The target is a WGR domain-containing protein from Sirenicapillariaceae, possibly a single domain of a longer chain. Its binding site comprises an exposed β-strand, the loops at either end and a neighbouring helical patch.

Target sequence: MNATITTIRKVTLNFFDPSCNSNKVWIGTVTSDGKFIAEWGRVLEGSHRQSKTKQFPSISQAENELDKKIAEKLGLWLSIHRNR

The starting binder is a nanobody, numbered sequentially along its chain: QVQLQESGGGLVQAGGSLRLSCAASERTSSIWMMGWFRQGPGKEREFAAAISWDGGDTYYADSVKGRFTISRDNDKNTVYLQMNSLKPDDTAVYYCAAARRRPTGRRPSSEINVYWGQGTQVTVSS

A model of the two together, with the target as the first chain:
């Protein structure tokens, strides 16, 4: 039970862009063991998701990375502040 | 689904001004940010300006600070980008964007939907 890795925070960004022919998704996840996991891809090609994982010394640092990545995707650093 | 319609683009000489408008199709309190991104020839789409819906806080990329002003009209679900002292480097397709929280985001998971307009061309000639 106490060794179970759990999701601390998960944010899904769906991008609806008529200048592109497909919708895109980006998913950021922070886990209880301090990992930040990014996944992304086209929604219509759900089997072609890409993924990257970074390990941090603390959950707080992993959440800071999640916030930074959300701001990069939206170009808006403060959007993360309101979700906390 | 939110639809965004940009207007106000065009051709202008360096030093000139343009005002862009972006109207959102829904009157909804769930939109919490709207803003403008731009994509110059051969470049990636980059942030230009944004405004929060709740507090009216404004944010600008360093490259446009002091020259661009974002504002909003809540009654019309519309944001504006006043672009002054335009430079050839400001030439780009300008995209309006809106961010909306989905109702299912009250657990450790949340979902944010980002809607883009089709873009309006701004060309600044020297």
């Amino acid at each position: 039970m106490n060794a179970t890795i759990t999701t601390i925070r998960k944010v899904t960004l769906n991008f609806f862009d008529p200048s592109c022919n497909s919708n895109k998704v980006w998913i950021g996840t922070v886990t209880s063991d301090g990992k930040f996991i990014a996944e992304w891809g086209r929604v219509l090609e759900g089997s072609h998701r890409q993924s990257k994982t970074k390990q941090f010394p603390s959950i707080s640092q992993a959440e800071n990375e999640l916030d930074k990545k959300i701001a990069e995707k939206l170009g808006l650093w403060l959007s993360i502040h309101r979700n906390r | 689904q939110v639809q965004l319609q940009e207007s106000g683009g065009g051709l202008v000489q360096a030093g000139g001004s343009l005002r862009l408008s972006c109207a959102a199709s829904e009157r909804t309190s769930s939109i919490w940010m709207m803003g403008w991104f731009r994509q110059g020839p051969g470049k990636e789409r980059e942030f230009a300006a944004a405004i929060s819906w709740d507090g009216g806080d404004t944010y600008y990329a360093d490259s446009v600070k002091g020259r661009f002003t974002i504002s909003r009209d809540n009654d019309k679900n519309t944001v504006y980008l006043q672009m002054n002292s335009l430079k050839p480097d400001d030439t780009a397709v300008y995209y309006c964007a809106a961010a909306r929280r989905r109702p299912t985001g009250r657990r450790p998971s949340s979902e944010i939907n980002v809607y883009w307009g089709q873009g309006t061309q701004v060309t600044v000639s020297s």

Its CDR3 pairs with the target strand from Lys10 to Phe16, while CDR1, CDR2 and framework side chains rest on target residues Leu74 to Leu76. All structures and outcomes here come from computation, not experiment. Each trial modifies the best design so far, called the reference, and substitutions are always in the binder.

## Trial 1: position 113

In this model, alanine in place of Asn113 appears to leave the binder far worse at binding. This CDR3 asparagine hydrogen-bonds to target Asn14 and lies against Phe16. A methyl group cannot form that bond and offers less surface, which may explain why no reliable pose emerges.

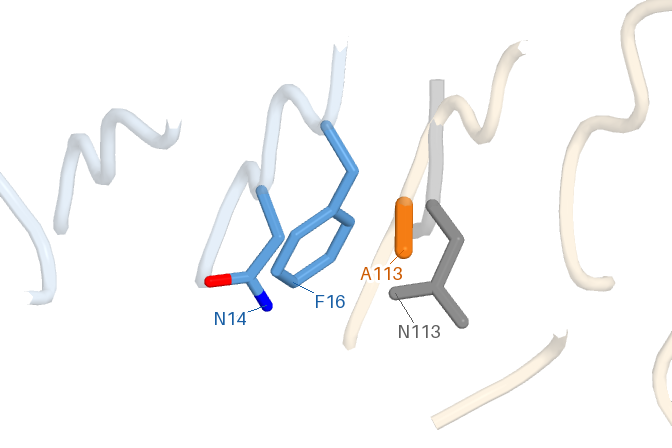
Alanine in place of Asn113 beside target Asn14 and Phe16, with the old side chain gray, the new one orange and target residues blue. Throughout, dashed lines are the polar contacts of just the one model drawn; some don't hold up in repeat predictions, and the text doesn't count them.

## Trial 2: positions 54, 59 and 111

With isoleucine in place of Asp54, tryptophan in place of Tyr59 and glutamine in place of Glu111, the variant is predicted to be a far weaker binder. The two CDR2 positions have no lasting target contact in the reference, while Glu111 in CDR3 touches target Thr12 and hydrogen-bonds to Asn14. The variant cannot be placed with confidence, so the cause stays open.

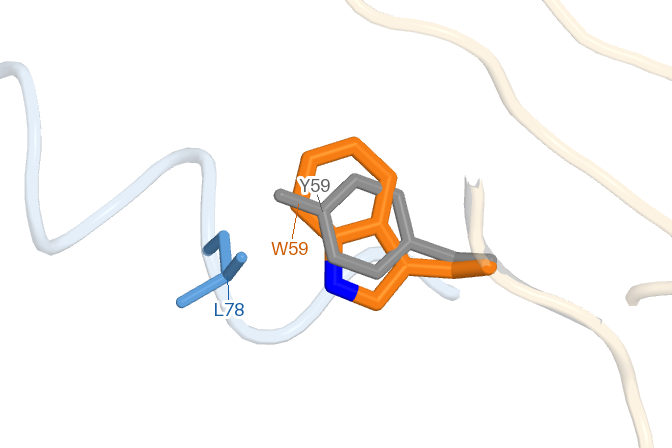
Tryptophan in place of Tyr59 near target Leu78, with the variant laid onto the earlier design's pose.

## Trial 3: position 115

Serine in place of Tyr115 may render the binder far less potent in the model. The tyrosine, at the end of CDR3, rests against target Phe16. A small polar group probably cannot replace that aromatic contact, and the pose becomes uncertain.

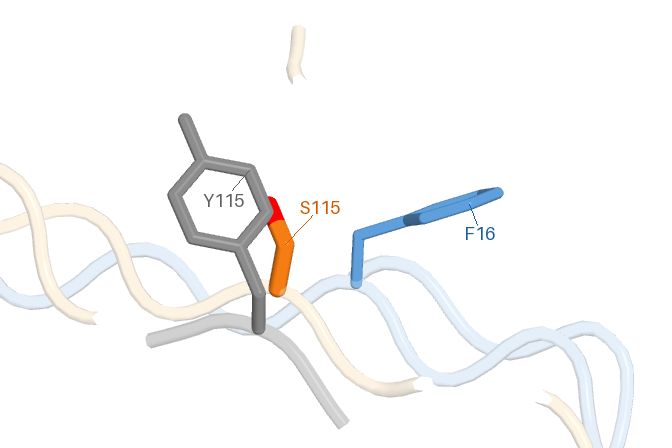
Serine in place of Tyr115, beside target Phe16.

## Trial 4: positions 108 and 114

For glycine in place of Pro108 and alanine in place of Val114, predicted binding is lower. Ala114 keeps the backbone bonds to target Asn14 and Phe16 but loses valine's hydrophobic contact with Phe15. Gly108 gives up proline's backbone bond to Lys10. The pose shifts, bringing binder Phe37 and Ala97 onto target Trp77. Either substitution could be responsible.

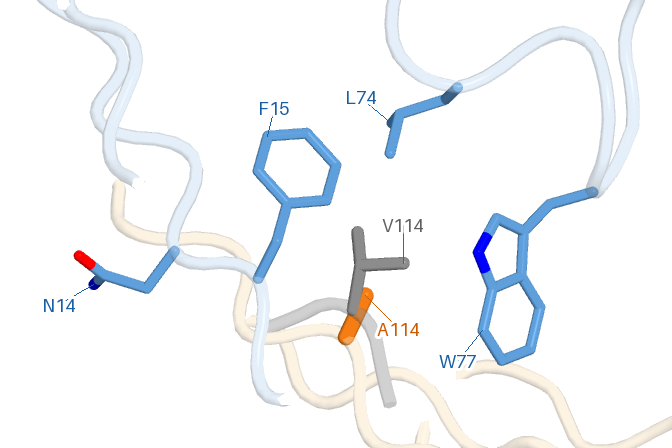
Alanine in place of Val114, with target Asn14, Phe15, Leu74 and Trp77.

## Trial 5: positions 99, 107 and 109

With isoleucine in place of Ala99, proline in place of Arg107 and aspartate in place of Ser109, the binder is predicted to outperform the reference. Where serine only grazes target Lys10, Asp109 lies against it and hydrogen-bonds to its backbone. The other two CDR3 positions make no steady contact before or after.

The pose moves: binder Ile112 reaches target Leu74, while Phe37 and Phe47 leave target Gly75 and Pro108 loses its bond to Lys10. Asp109 is a plausible contributor but is not tested alone. All three substitutions carry forward.

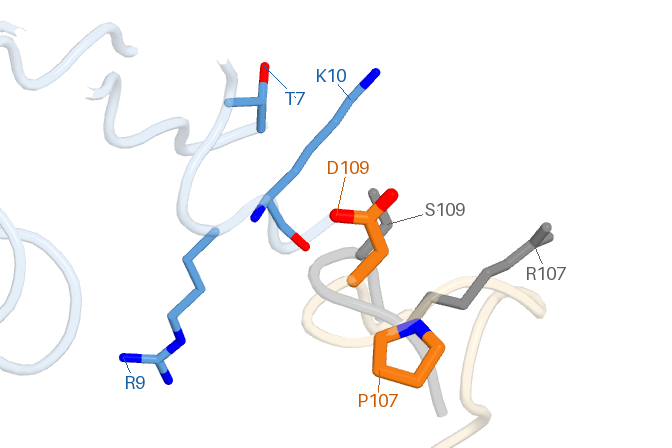
Aspartate in place of Ser109 and proline in place of Arg107, with target Thr7, Arg9 and Lys10.

## Trial 6: position 108

In this model, glycine in place of Pro108 appears to improve binding. Proline leans on target Arg9, whereas glycine only brushes Arg9 to Val11, and binder Arg106 now reaches Thr7. A more flexible backbone may let the loop settle there. The glycine is kept, and its success, though on a different background, points to Ala114 as the likelier problem in trial 4.

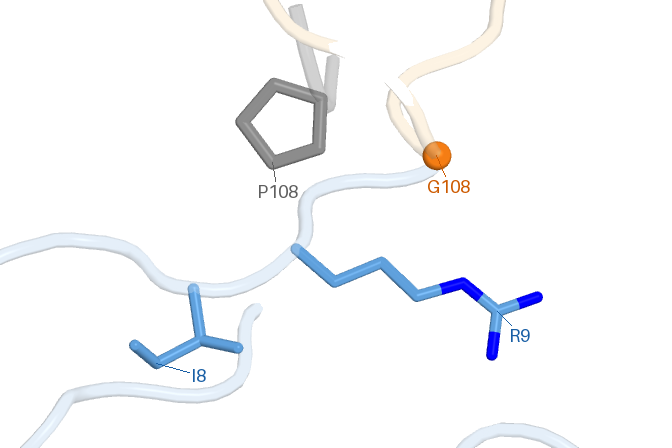
Glycine in place of Pro108, with target Ile8 and Arg9.

## Trial 7: positions 101 and 112

With lysine in place of Arg101 and methionine in place of Ile112, the variant is a far weaker binder by prediction. Position 101 stays clear of the target. Met112 keeps the strand pairing and the contact with target Leu13 but loses Leu74, and binder Met33, Phe37 and Ala97 come off target Trp77. Isoleucine's branched shape may better bridge strand and helix.

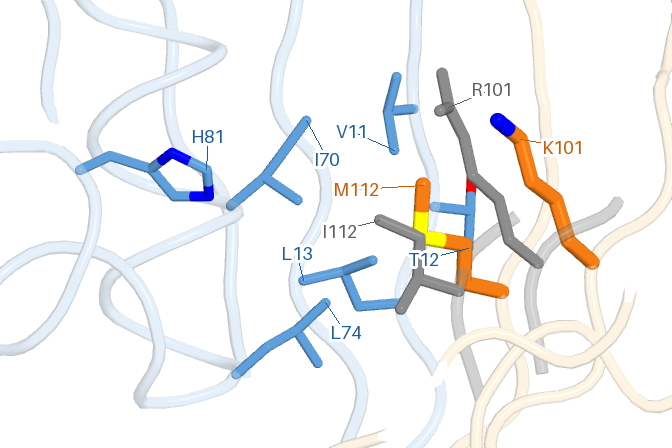
Methionine in place of Ile112 and lysine in place of Arg101, with target Val11, Thr12, Leu13, Ile70, Leu74 and His81.

## Trial 8: positions 97 and 109

Lysine in place of Ala97 and glycine in place of Asp109 may leave modelled potency about equal. Lys97 trades alanine's contact with target Trp77 for a hydrogen bond to the Leu74 backbone, while Gly109 loses aspartate's hold on Lys10. In the shifted pose, binder Gly108 bonds to Lys10 and Phe47 meets Trp77, but contacts with target Thr7 and Ile80 go. Gains and losses seem to cancel, and the reference stays.

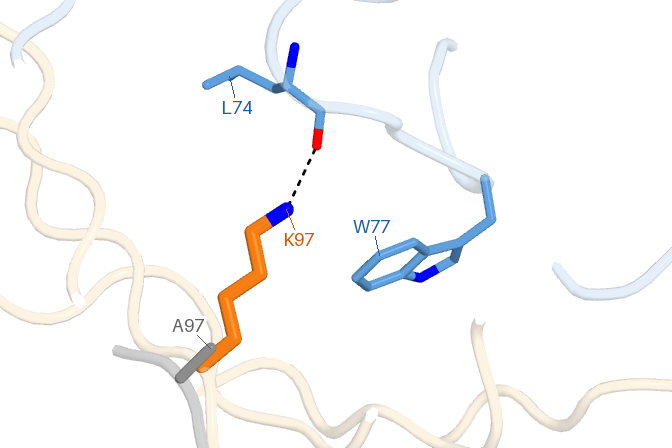
Lysine in place of Ala97, with target Leu74 and Trp77.

## Trial 9: positions 54, 109 and 112

For glutamate in place of Asp54, glutamine in place of Asp109 and leucine in place of Ile112, computed binding is lower. Asp54 forms a salt bridge with target Arg84 in the reference, which the longer glutamate does not keep. Gln109 touches Lys10 without bonding to its backbone. Leu112, like methionine, retains target Leu13 but misses Leu74. Any of these losses could matter.

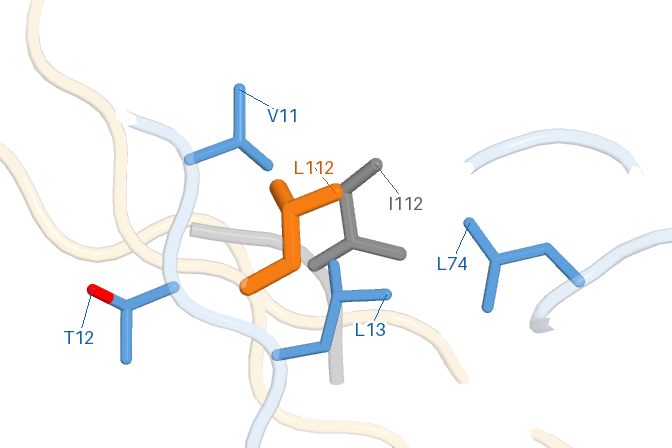
Leucine in place of Ile112, with target Val11, Thr12, Leu13 and Leu74.

## Trial 10: positions 57, 109 and 114

With threonine in place of Asp57, asparagine in place of Asp109 and alanine in place of Val114, the binder is predicted to fall far short of the reference. The substitutions remove a CDR2 charge paired with target Arg84, neutralize the side chain at Lys10 and shrink the one at Phe15. No dependable pose remains to tell their effects apart.

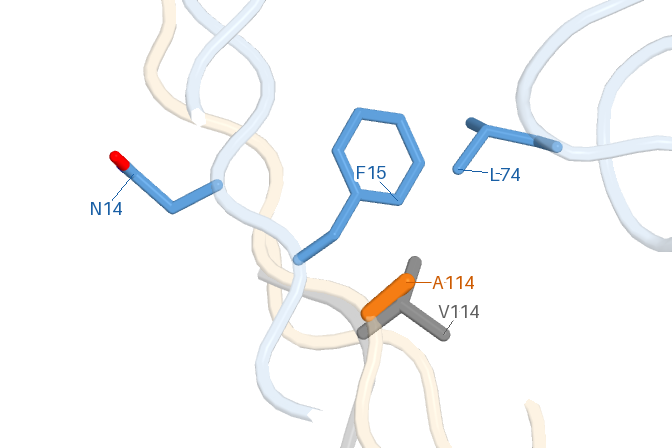
Alanine in place of Val114, with target Asn14, Phe15 and Leu74.

## Trial 11: positions 54, 99 and 108

In this model, asparagine in place of Asp54, leucine in place of Ile99 and phenylalanine in place of Gly108 appear to make binding far worse. Uncharged Asn54 loses the salt bridge to target Arg84, while Leu99 preserves the contact Ile99 now makes with Trp77. Phe108 gains a backbone bond to Lys10, but binder Asp109 loses its own and Arg106 leaves target Thr7. Lost charge and a rearranged loop may both contribute.

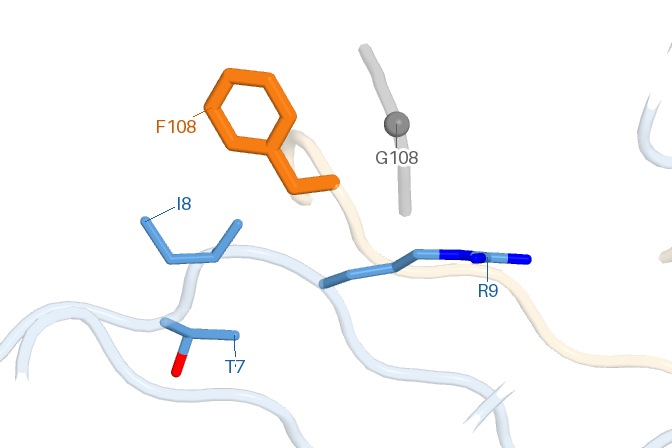
Phenylalanine in place of Gly108, with target Thr7, Ile8 and Arg9 and the old binder laid onto the new pose.

## Trial 12: position 114

As a variant of the reference, isoleucine in place of Val114 gives a weaker predicted binder. It keeps the backbone bonds and the contact with target Phe15, and also reaches Leu74. The contacts do not explain the decline, though the space may simply fit valine better.

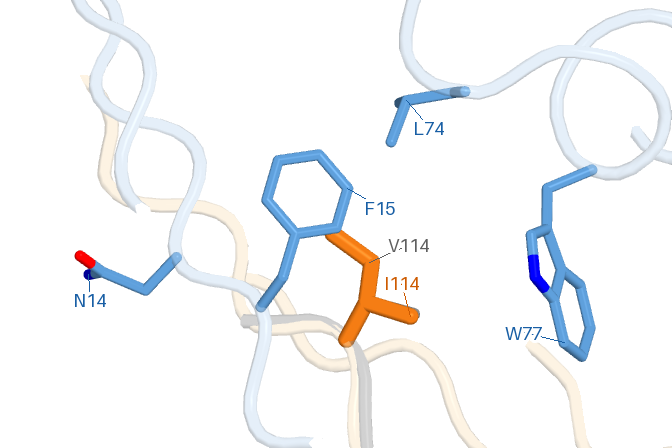
Isoleucine in place of Val114, with target Asn14, Phe15, Leu74 and Trp77.

## Trial 13: positions 108 and 114

Tyrosine in place of Gly108 and glycine in place of Val114 may render the binder far less potent, by prediction. One adds bulk where the loop skims target Arg9 to Val11. The other removes the side chain at Phe15 and tends to destabilize strands. Either could account for the lack of a credible pose.

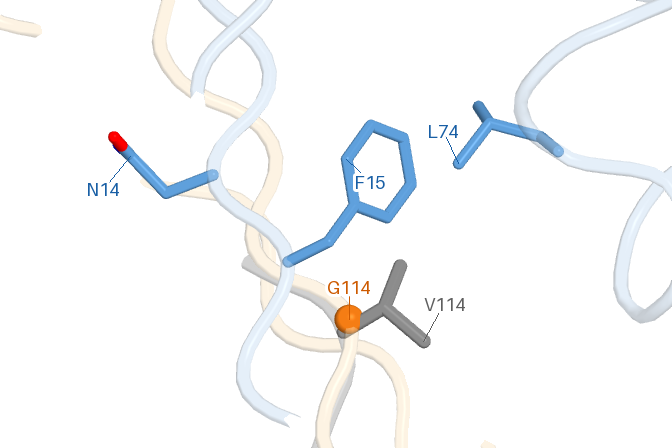
Glycine in place of Val114, with target Asn14, Phe15 and Leu74.

## Trial 14: positions 101 and 106

For leucine in place of Arg101 and histidine in place of Arg106, expected binding is lower. Position 101 again makes no steady contact. The shorter His106 loses target Thr7, although binder Gly108 gains a backbone bond to Lys10. Lost reach may matter, but trial 8 gives up Thr7 without a net cost.

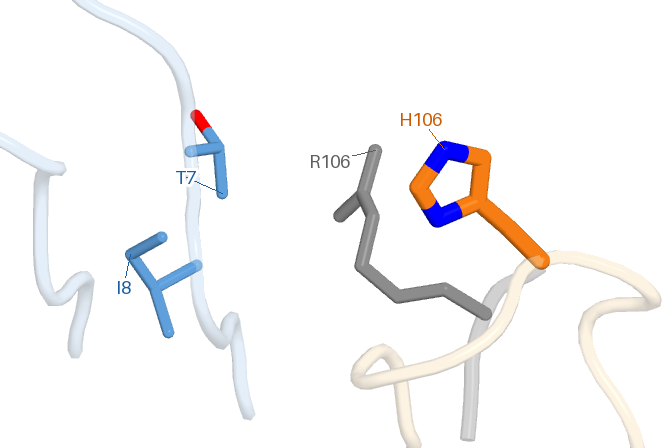
Histidine in place of Arg106, with target Thr7 and Ile8.

## Trial 15: positions 55, 109 and 110

With asparagine in place of Gly55, tyrosine in place of Asp109 and alanine in place of Ser110, the binder roughly matches the reference in the model. Position 55 stays off the target. Tyr109 drops the hydrogen bond but spans target Thr7 and Lys10, perhaps compensating as binder Arg106 withdraws and Gly108 bonds to Lys10. Ala110 keeps the backbone bonds to Lys10 and Thr12, which need no serine hydroxyl. The reference is unchanged.

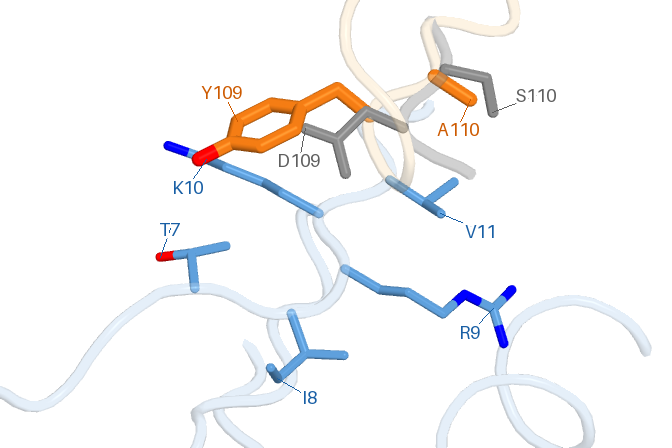
Alanine in place of Ser110 and tyrosine in place of Asp109, with target Thr7 through Val11.

## Trial 16: positions 33 and 110

In this model, arginine in place of Met33 and glutamate in place of Ser110 appear to leave the binder better at binding. Arg33, in CDR1, keeps methionine's contact with target Trp77 but loses Ile80. Glu110 preserves the strand pairing and adds contact with Val11. Arginine's flat charged group can suit an aromatic ring, and glutamate's longer chain covers more strand, so either may help. Both are kept.

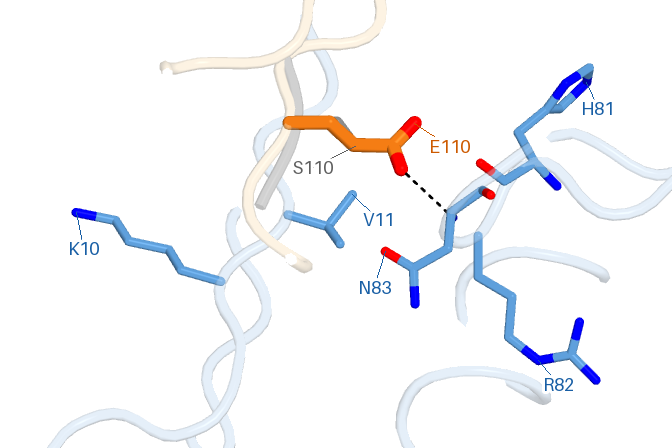
Glutamate in place of Ser110, with target Lys10, Val11, His81, Arg82 and Asn83.

## Trial 17: positions 33, 99 and 108

With lysine in place of Arg33, threonine in place of Ile99 and phenylalanine in place of Gly108, the variant is a weaker predicted binder. Lys33 still touches target Trp77, but the smaller, polar Thr99 loses isoleucine's contacts with Leu74 and Trp77. As in trial 11, Phe108 bonds to target Lys10 while binder Asp109 loses that bond and Arg106 leaves Thr7. Both the lost hydrophobic cover and the altered loop are plausible causes.

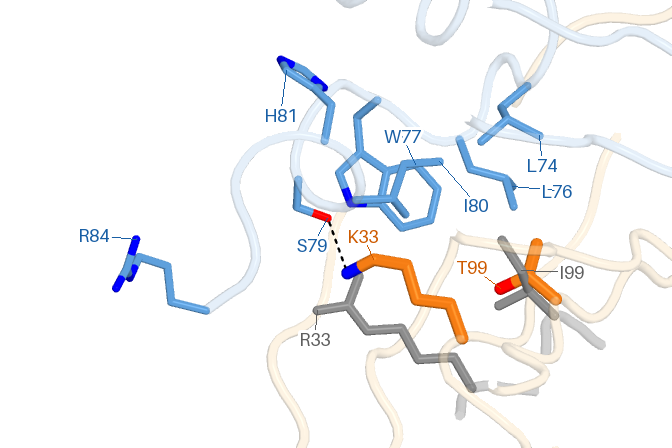
Lysine in place of Arg33 and threonine in place of Ile99, with target Leu74, Leu76, Trp77, Ser79, Ile80, His81 and Arg84.

The best design overall is that of trial 16, predicted to bind far better than the start, with a confidently modelled interface. It carries Arg33, Ile99, Pro107, Gly108, Asp109 and Glu110.

Final sequence: QVQLQESGGGLVQAGGSLRLSCAASERTSSIWRMGWFRQGPGKEREFAAAISWDGGDTYYADSVKGRFTISRDNDKNTVYLQMNSLKPDDTAVYYCAAIRRRPTGRPGDEEINVYWGQGTQVTVSS

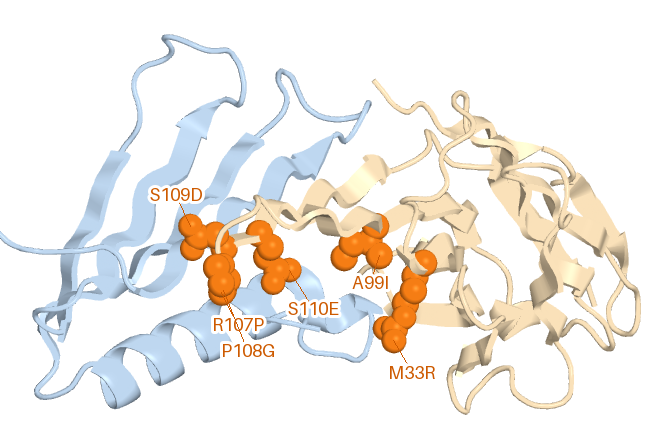
The final complex, with the target pale blue, the binder pale orange and side chains that differ from the start as orange spheres.

The predictions favor a binder strand paired with the target backbone at Lys10, Thr12, Asn14 and Phe16. Along it, they favor binder Asn113 for a polar contact with Asn14, aromatic Tyr115 against Phe16, and branched hydrophobic residues of the right size: Val114 on Phe15, and Ile112 between Leu13 and Leu74. Target Trp77 is best covered in these models by binder Arg33, Phe37, Ala97 and Ile99, although those choices are not tested singly.

Near the start of the target strand, the predictions favor a flexible Gly108, with Arg106 reaching Thr7 and Glu110 lying on Val11. Position 109 is more tolerant, accepting glycine or tyrosine alongside other changes. They argue against shrinking binder residues 113 to 115 or enlarging Val114. Less certainly, since these changes come only in combinations, they also disfavor aromatics at 108, replacing Ile112, and altering the CDR2 aspartates that pair with target Arg84 in intermediate designs.